The binder covers a patch of an mRNA interferase from the Terrabacteria group, made up mainly of a loop rich in aromatic residues and one face of a helix. All structures and outcomes here come from computation, and none has been checked by experiment.

Target sequence: MIRRGDIHSVNLDPTRGSEANKRRPAVIVSNNEANATATRLGRGVITVVPVTSNIERIYPFQVLLAAVDTGLDRNSKAQAEQIRSIAVERVGARLGVVPNAIMLEIDEALRLHLGL

Starting binder, a 94-residue minibinder: MLSPEERRLFRRVKRIMRLYVRLMHYAMPMKESPEALEEALRLAEEFEEAAKSVTEEEARRYLRSKGYSDKYIDYVMEFAKELVREVKEEARRR

Modelled complex:
């Protein structure tokens, strides 16, 4: 089951430039109606925000994901500016969950990045 | 409902916010890219000049109208001040 606010391991290959690459944690941000449809049909897309443990500087379009709050093995950040669509088959195991209060911060970061 | 006066104000703040978002994107790689630093400095100066045309409360009013929480607005506004200082400091190191 893939739900908005869950953190999954995702396969982000192939990538270029400064985009996140390889298998990375990512926050599911697509709506649950779309997530359920893609899962049921075994095809379609899931929208994710990649996560990194590089938290040296956190910008307003990024959100701190504390390990204690999420179940991740280290403090990390969600990078809303690296939002991407991936095939549902690239979504792997669930690694944790973003608390509702922190998902609201991710919503604000997305709004800022996307100009909404 | 926005009055003509409020519409003019919100257009100004929207322009300022676009400058700020652009500034953030160039500032993020500035330690690794002299080109990014040069543009970030130009944008920081443009952002500062444009920001003189509105008060903090006017800017907050726009951001609230877009649905941002007061906590997030506080963060965004304080981050802008810090970021401008950081860009100028980095440029002096070069």
């Amino acid at each position: 089951m893939i739900r908005r606010g869950d953190i999954h391991s995702v396969n982000l290959d192939p990538t270029r430039g400064s985009e996140a690459n390889k298998r990375r944690p990512a926050v599911i941000v697509s709506n649950n109606e779309a997530n359920a449809t893609a899962t049921r049909l075994g095809r379609g897309v899931i929208t994710v925000v990649p996560v990194t443990s590089n938290i040296e500087r956190i910008y307003p379009f990024q959100v701190l994901l504390a390990a204690v709050d999420t179940g991740l093995d280290r403090n990390s950040k969600a990078q809303a500016e690296q939002i991407r669509s991936i095939a549902v088959e690239r979504v792997g195991a669930r690694l944790g969950v973003v608390p509702n209060a922190i998902m609201l911060e991710i919503d604000e970061a997305l709004r800022l990045h996307l100009g909404l | 409902m926005l009055s003509p006066e409020e519409r003019r104000l919100f257009r100004r703040v929207k322009r300022i916010m676009r400058l700020y978002v652009r500034l953030m994107h160039y500032a993020m790689p500035m330690k690794e890219s002299p080109e990014a630093l040069e543009e970030a400095l130009r944008l920081a100066e443009e952002f500062e000049e444009a920001a003189k045309s509105v008060t903090e409360e006017e800017a907050r009013r726009y951001l609230r109208s877009k649905g941002y929480s007061d906590k997030y607005i506080d963060y965004v506004m304080e981050f802008a001040k810090e970021l401008v200082r950081e860009v100028k400091e980095e440029a002096r190191r070069r």

The target loop runs through R57, I58, Y59, P60 and F61, and the target helix presents E105, E108, R111, L112 and H113. The binder meets them with helix 1, helix 4 and the loop leading into helix 4. Every mutation is in the binder, and each mutant is compared with the parent sequence, meaning the best design up to that point.

## Mutant 1: K71E and F79L

On helix 4, K71 grazes target E105, while F79 lies against target R57, Y59 and P60. The mutant ranks far lower, and no reliable bound arrangement emerges. Placing a negative charge near E105 and shrinking the aromatic contact could both hurt, but their effects cannot be separated.

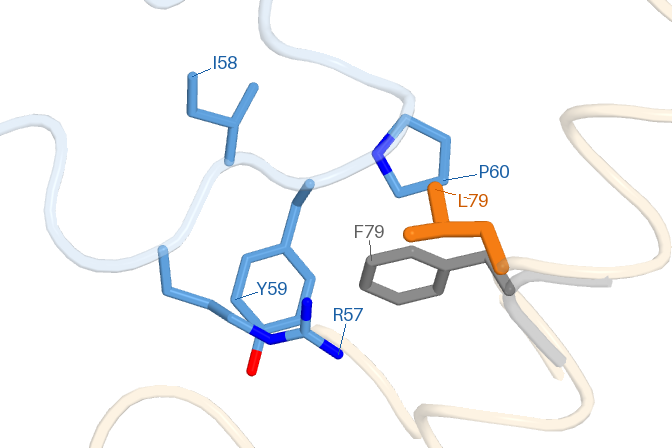
F79L laid onto the parent's pose near target R57, I58, Y59 and P60, with the old side chain gray, the new one orange and target residues blue. Dashes in these pictures mark polar contacts in a single prediction; the text follows the consensus of the predictions, so the two can differ.

## Mutant 2: K66L and F79Q

K66, on helix 3, only brushes target R111 and L116, and F79 covers the target loop. This pair underperforms in silico. L66 still skims R111. Q79 hydrogen-bonds to R57 and touches P60 but loses Y59, while binder Y20 and M28 pick up target P60 and E81, respectively. These gains may be poor compensation for an aromatic ring.

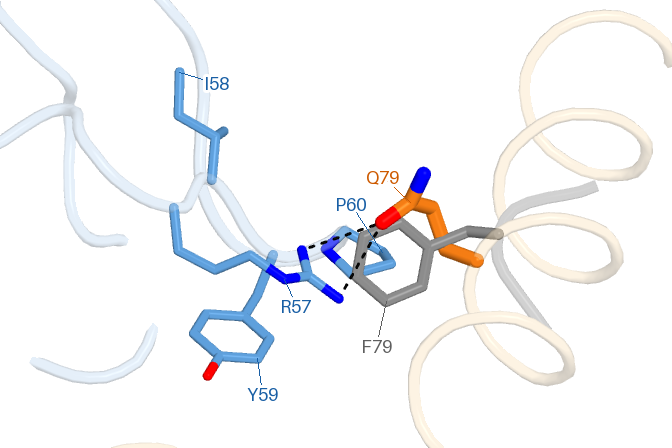
F79Q beside target R57, I58, Y59 and P60.

## Mutant 3: M28F and Y68H

M28, on helix 1, rests on target Y59 and F61. Loop residue Y68 contacts target E108 and R111 and hydrogen-bonds to the L112 backbone. Changing both is predicted to be very harmful. F28 keeps only Y59, and H68 only E108, now with a hydrogen bond. Both ends of the interface lose contacts, so either mutation could be responsible.

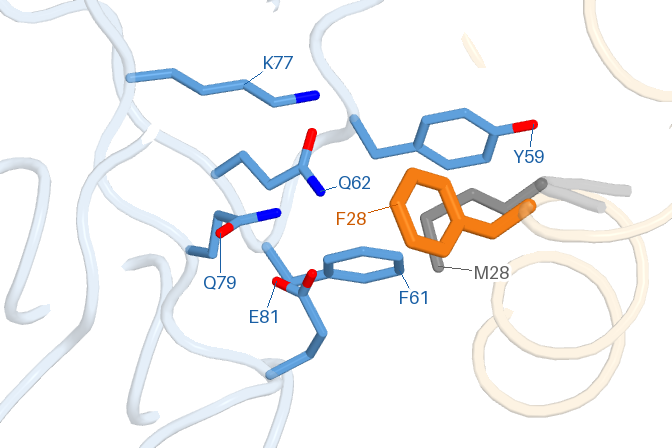
M28F with target Y59, F61, Q62 and E81.

## Mutant 4: M17L and Y72V

M17, on helix 1, hardly reaches target L112. Y72, on helix 4, leans on target E108 and hydrogen-bonds to the P60 backbone. The mutant outperforms the parent sequence in silico, and both mutations are carried forward. L17 now sits against L112. V72 keeps E108 but gives up the hydrogen bond, and binder K71 gains a salt bridge to target E105. Closer hydrophobic contact and the new charge pair may outweigh the lost bond.

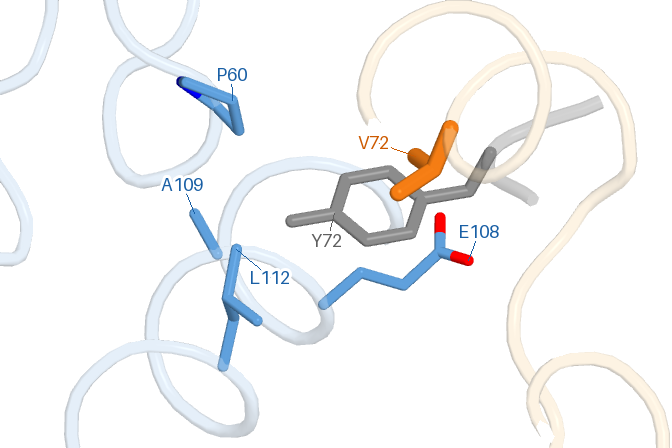
Y72V among target P60, E108, A109 and L112.

## Mutant 5: Y68F

Y68 touches target E108 and bonds through its hydroxyl to the L112 backbone. Removing that hydroxyl is predicted to be harmless but no improvement, so tyrosine stays. F68 lies against target E108, R111 and L112, suggesting that broader ring contact can stand in for the hydrogen bond.

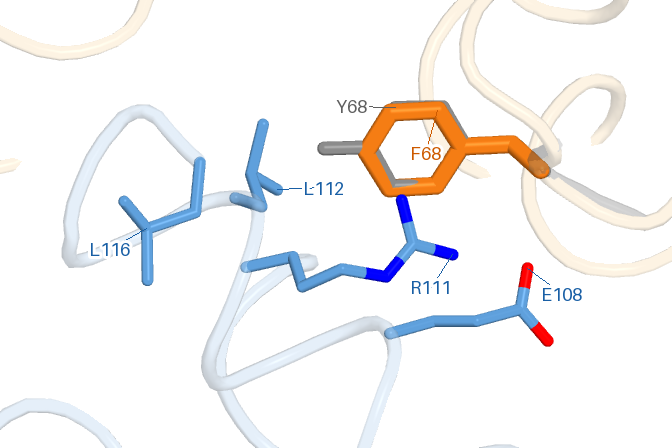
Y68F near target E108, R111, L112 and L116.

## Mutant 6: V21Y and F79H

V21, on helix 1, contacts target L112, and F79 spans target R57, Y59 and P60. The result ranks far worse, and the model cannot place the binder with any certainty. Tyrosine may crowd the space beside L112, or histidine may be too polar for the loop, but there are no dependable contacts to settle it.

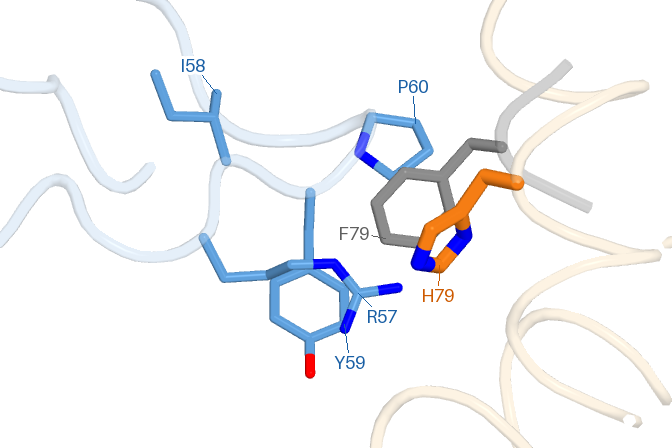
F79H with target R57, I58, Y59 and P60.

## Mutant 7: M28Q and E86D

M28 lies across target Y59 and F61, and E86, on helix 4, forms a salt bridge with target R57. Together the mutations underperform badly in silico, leaving the binding mode uncertain. Glutamine has roughly methionine's reach, but its polar amide is probably a poor partner for two aromatic rings. The shorter acid at 86 might also contribute.

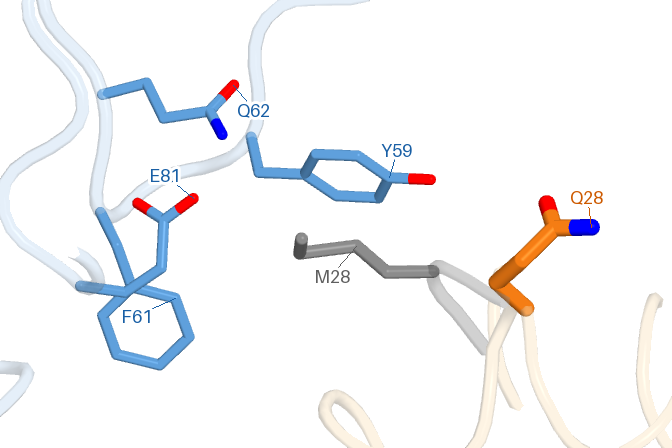
M28Q near target Y59, F61, Q62 and E81.

## Mutant 8: M28I

Here only M28, the partner of target Y59 and F61, changes. The mutant ranks lower. I28 still touches both rings, so the contacts alone do not explain the drop. A shorter, branched side chain may fit them less snugly than flexible methionine.

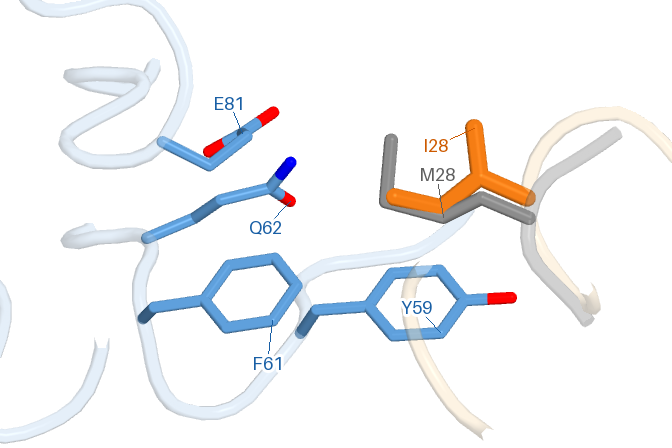
M28I beside target Y59, F61, Q62 and E81.

## Mutant 9: V72L and V76L

These valines sit one turn apart on helix 4, with V72 against target E108 and V76 just skimming target P60 and L112. Lengthening both is predicted to be helpful, and this becomes the parent sequence. L72 keeps E108 and L76 makes firm contact with P60, although binder Y68 loses its E108 contact and its hydrogen bond to L112. The leucines probably fill the space between the target's loop and helix better, and leucine also favors a helical backbone more than valine does.

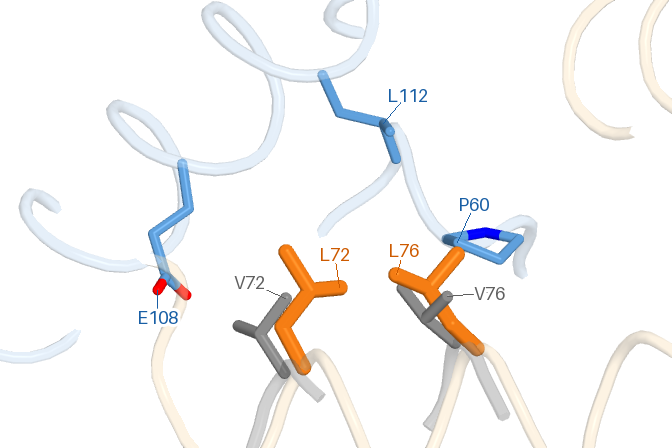
V72L and V76L with target P60, E108 and L112.

## Mutant 10: M28I and L83Q

M28 contacts target Y59 and F61, whereas L83, on helix 4, now only grazes target R57 and Y59. This combination ranks worse than the parent sequence. I28 retains both rings, and Q83 remains marginal. Since M28I was already unfavorable alone, it may account for the decline.

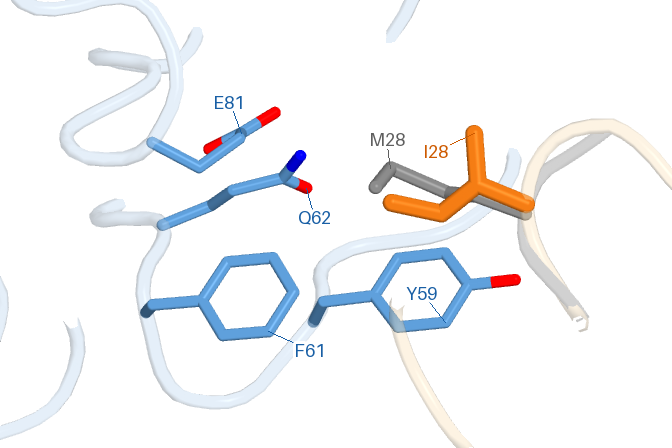
M28I near target Y59, F61, Q62 and E81.

## Mutant 11: M28A

This mutation cuts M28, which bridges target Y59 and F61, back to a methyl group. It is predicted to be harmful. A28 reaches Y59 but not F61, and a new salt bridge from binder E82 to target R57 does not make up the difference. The position appears to need length as well as hydrophobicity.

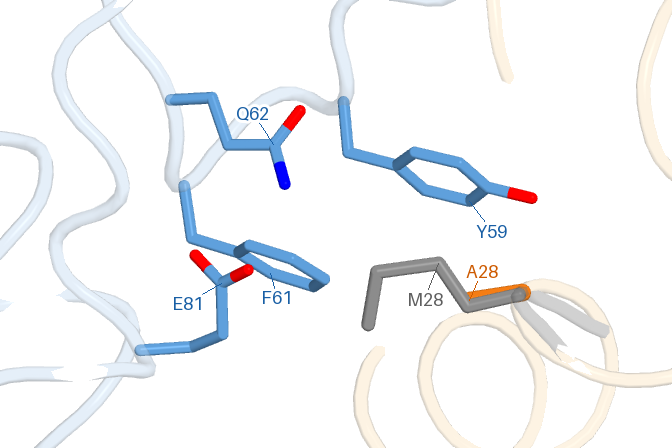
M28A with target Y59, F61, Q62 and E81.

## Mutant 12: Y75H and E86D

Y75, on helix 4, hydrogen-bonds to the backbone of target I58 and rests on P60, while E86 pairs with target R57. The mutant ranks about level with the parent sequence, which is retained. H75 preserves the hydrogen bond and touches I58 and P60, and D86 keeps the salt bridge. Each replacement seems to do its predecessor's job, which points to M28Q as the likelier problem in mutant 7.

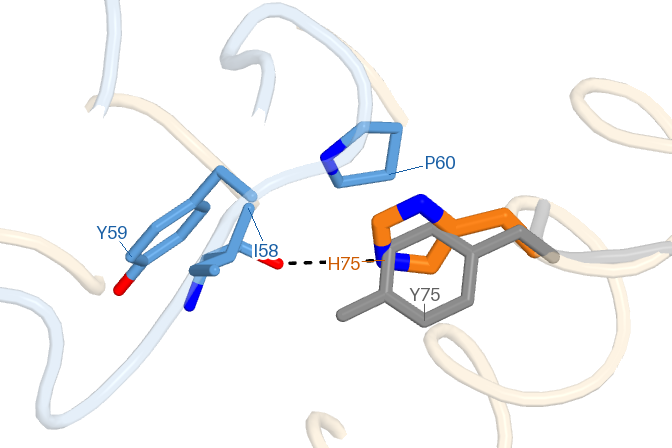
Y75H beside target I58, Y59 and P60.

## Mutant 13: M28Y and Y75M

M28 covers target Y59 and F61, and Y75 contacts target P60 and bonds to the I58 backbone. In silico, the double mutant underperforms by a wide margin. Y28 touches Y59 and forms hydrogen bonds with target Y59, Q62 and Q79, but leaves F61. M75 keeps P60 without the backbone bond. Elsewhere, binder E82 pairs with target R57 and binder Y68 loses target L112. The added polar contacts apparently cannot replace those lost.

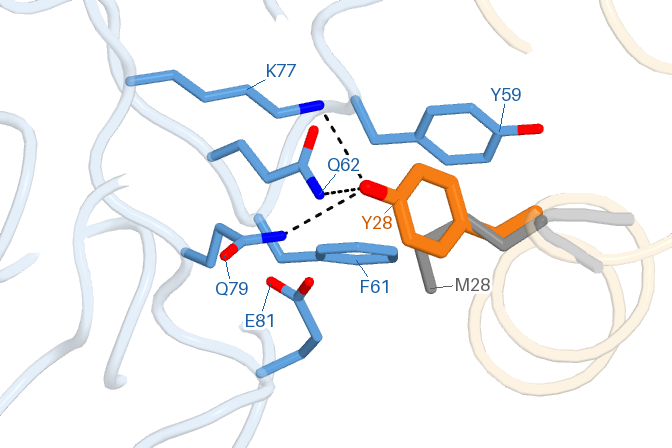
M28Y among target Y59, F61, Q62, K77, Q79 and E81.

## Mutant 14: M24I and Y75F

M24, on helix 1, nestles against target Y59, P60 and F61, and Y75 donates its hydrogen bond to target I58. The pair ranks much lower. I24 touches the same three residues, and F75 contacts I58, Y59 and P60 but has no hydroxyl to donate. A need for that bond would fit the histidine and methionine results at 75, though branching at 24 could also be costly.

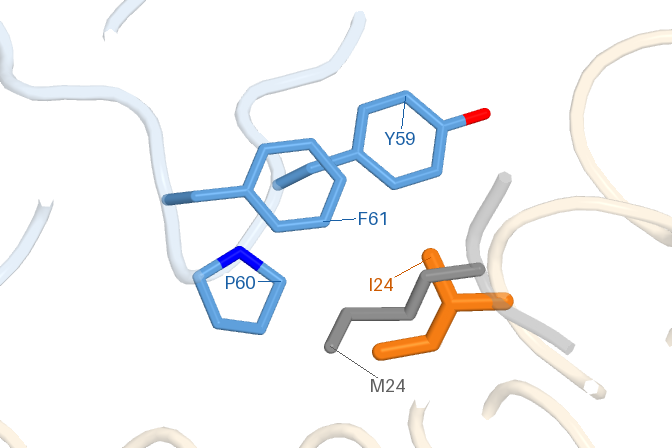
M24I against target Y59, P60 and F61.

## Mutant 15: S69T and F79L

Loop residue S69 hydrogen-bonds to target E108 through both backbone and side chain, and F79 lies over target R57, Y59 and P60. This mutant ranks worse. T69 keeps both bonds and adds contact with E108, whereas L79 holds only P60, with binder E82 now pairing with R57. Reduced coverage of the loop is the likelier cause, although F79 is not changed alone.

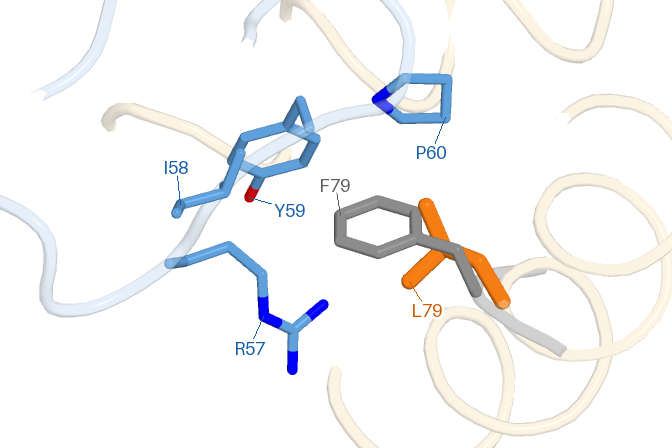
F79L near target R57, I58, Y59 and P60.

## Mutant 16: H25K

H25, on helix 1, touches target F61 and E81. With lysine here, the design ranks higher and becomes the parent sequence. K25 keeps F61 and hydrogen-bonds to both the backbone and side chain of target H113. Binder L17 and V21 also regain contact with target L112, as does binder Y68 with target E108. Lysine's long chain can plausibly lie along the ring while its amine reaches the target helix, helping helix 1 settle.

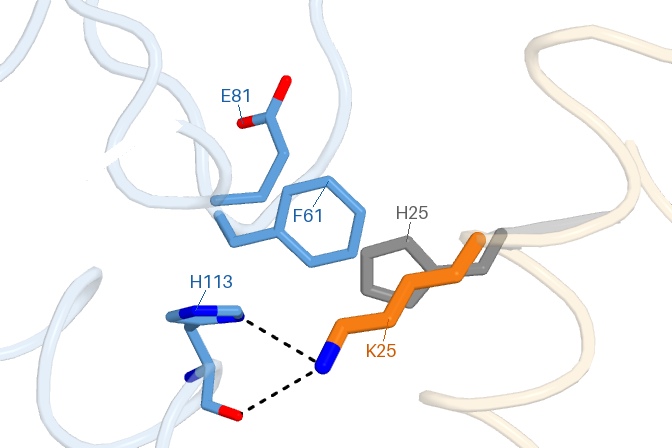
H25K with target F61, E81 and H113.

## Mutant 17: M28R and L83R

M28 now contacts target Y59, F61 and E81, while L83 sits at the fringe of target R57 and Y59. Two arginines here are predicted to be strongly harmful. R28 finds no stable partner, and R83 brings positive charge close to R57. Binder V21 loses L112, and K25 loses F61 and its bond to the H113 backbone. Binder A27 gains Y59 and E82 gains R57, but lost hydrophobic contact and charge repulsion probably dominate.

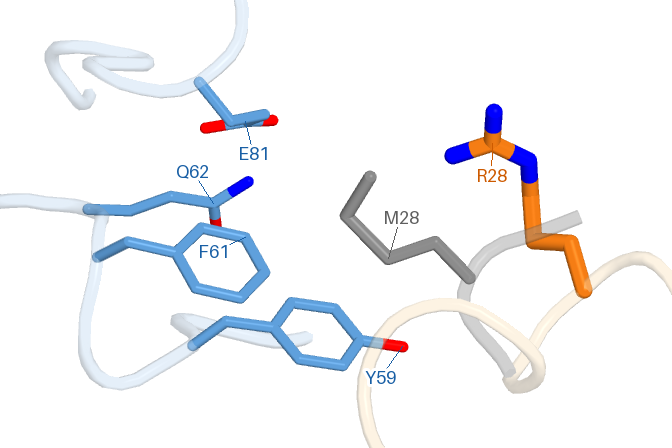
M28R near target Y59, F61, Q62 and E81.

## What the target wants from a binder

The best design is mutant 16, which carries M17L, H25K, Y72L and V76L relative to the start. It ranks far higher than the starting binder, and its interface is modelled with confidence.

Final sequence: MLSPEERRLFRRVKRILRLYVRLMKYAMPMKESPEALEEALRLAEEFEEAAKSVTEEEARRYLRSKGYSDKLIDYLMEFAKELVREVKEEARRR

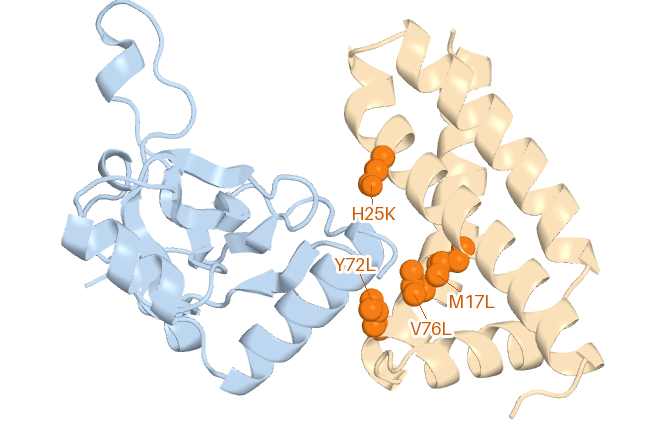
The final complex, with the target pale blue, the binder pale orange and side chains that differ from the start shown as orange spheres.

The predictions favor broad hydrophobic coverage of target Y59, P60 and F61, supplied by binder M24, M28, L72, L76 and F79. Methionine at 28 has the clearest support, since isoleucine and alanine each rank lower alone. Every mutant replacing F79 also ranks lower, though always with a second mutation. Target L112 appears to suit aliphatic side chains at 17 and 21, plus tyrosine or phenylalanine at 68.

Around this core, the predictions favor well-placed polar groups: lysine at 25 for target H113, a hydrogen-bond donor at 75 for the I58 backbone, a hydroxyl at 69 for E108, lysine at 71 for E105 and an acid at 86 for R57. They argue against shortened, branched, aromatic or polar replacements at 28, like charges beside target R57 or E105, and trading contact with the target's aromatic rings for extra hydrogen bonds.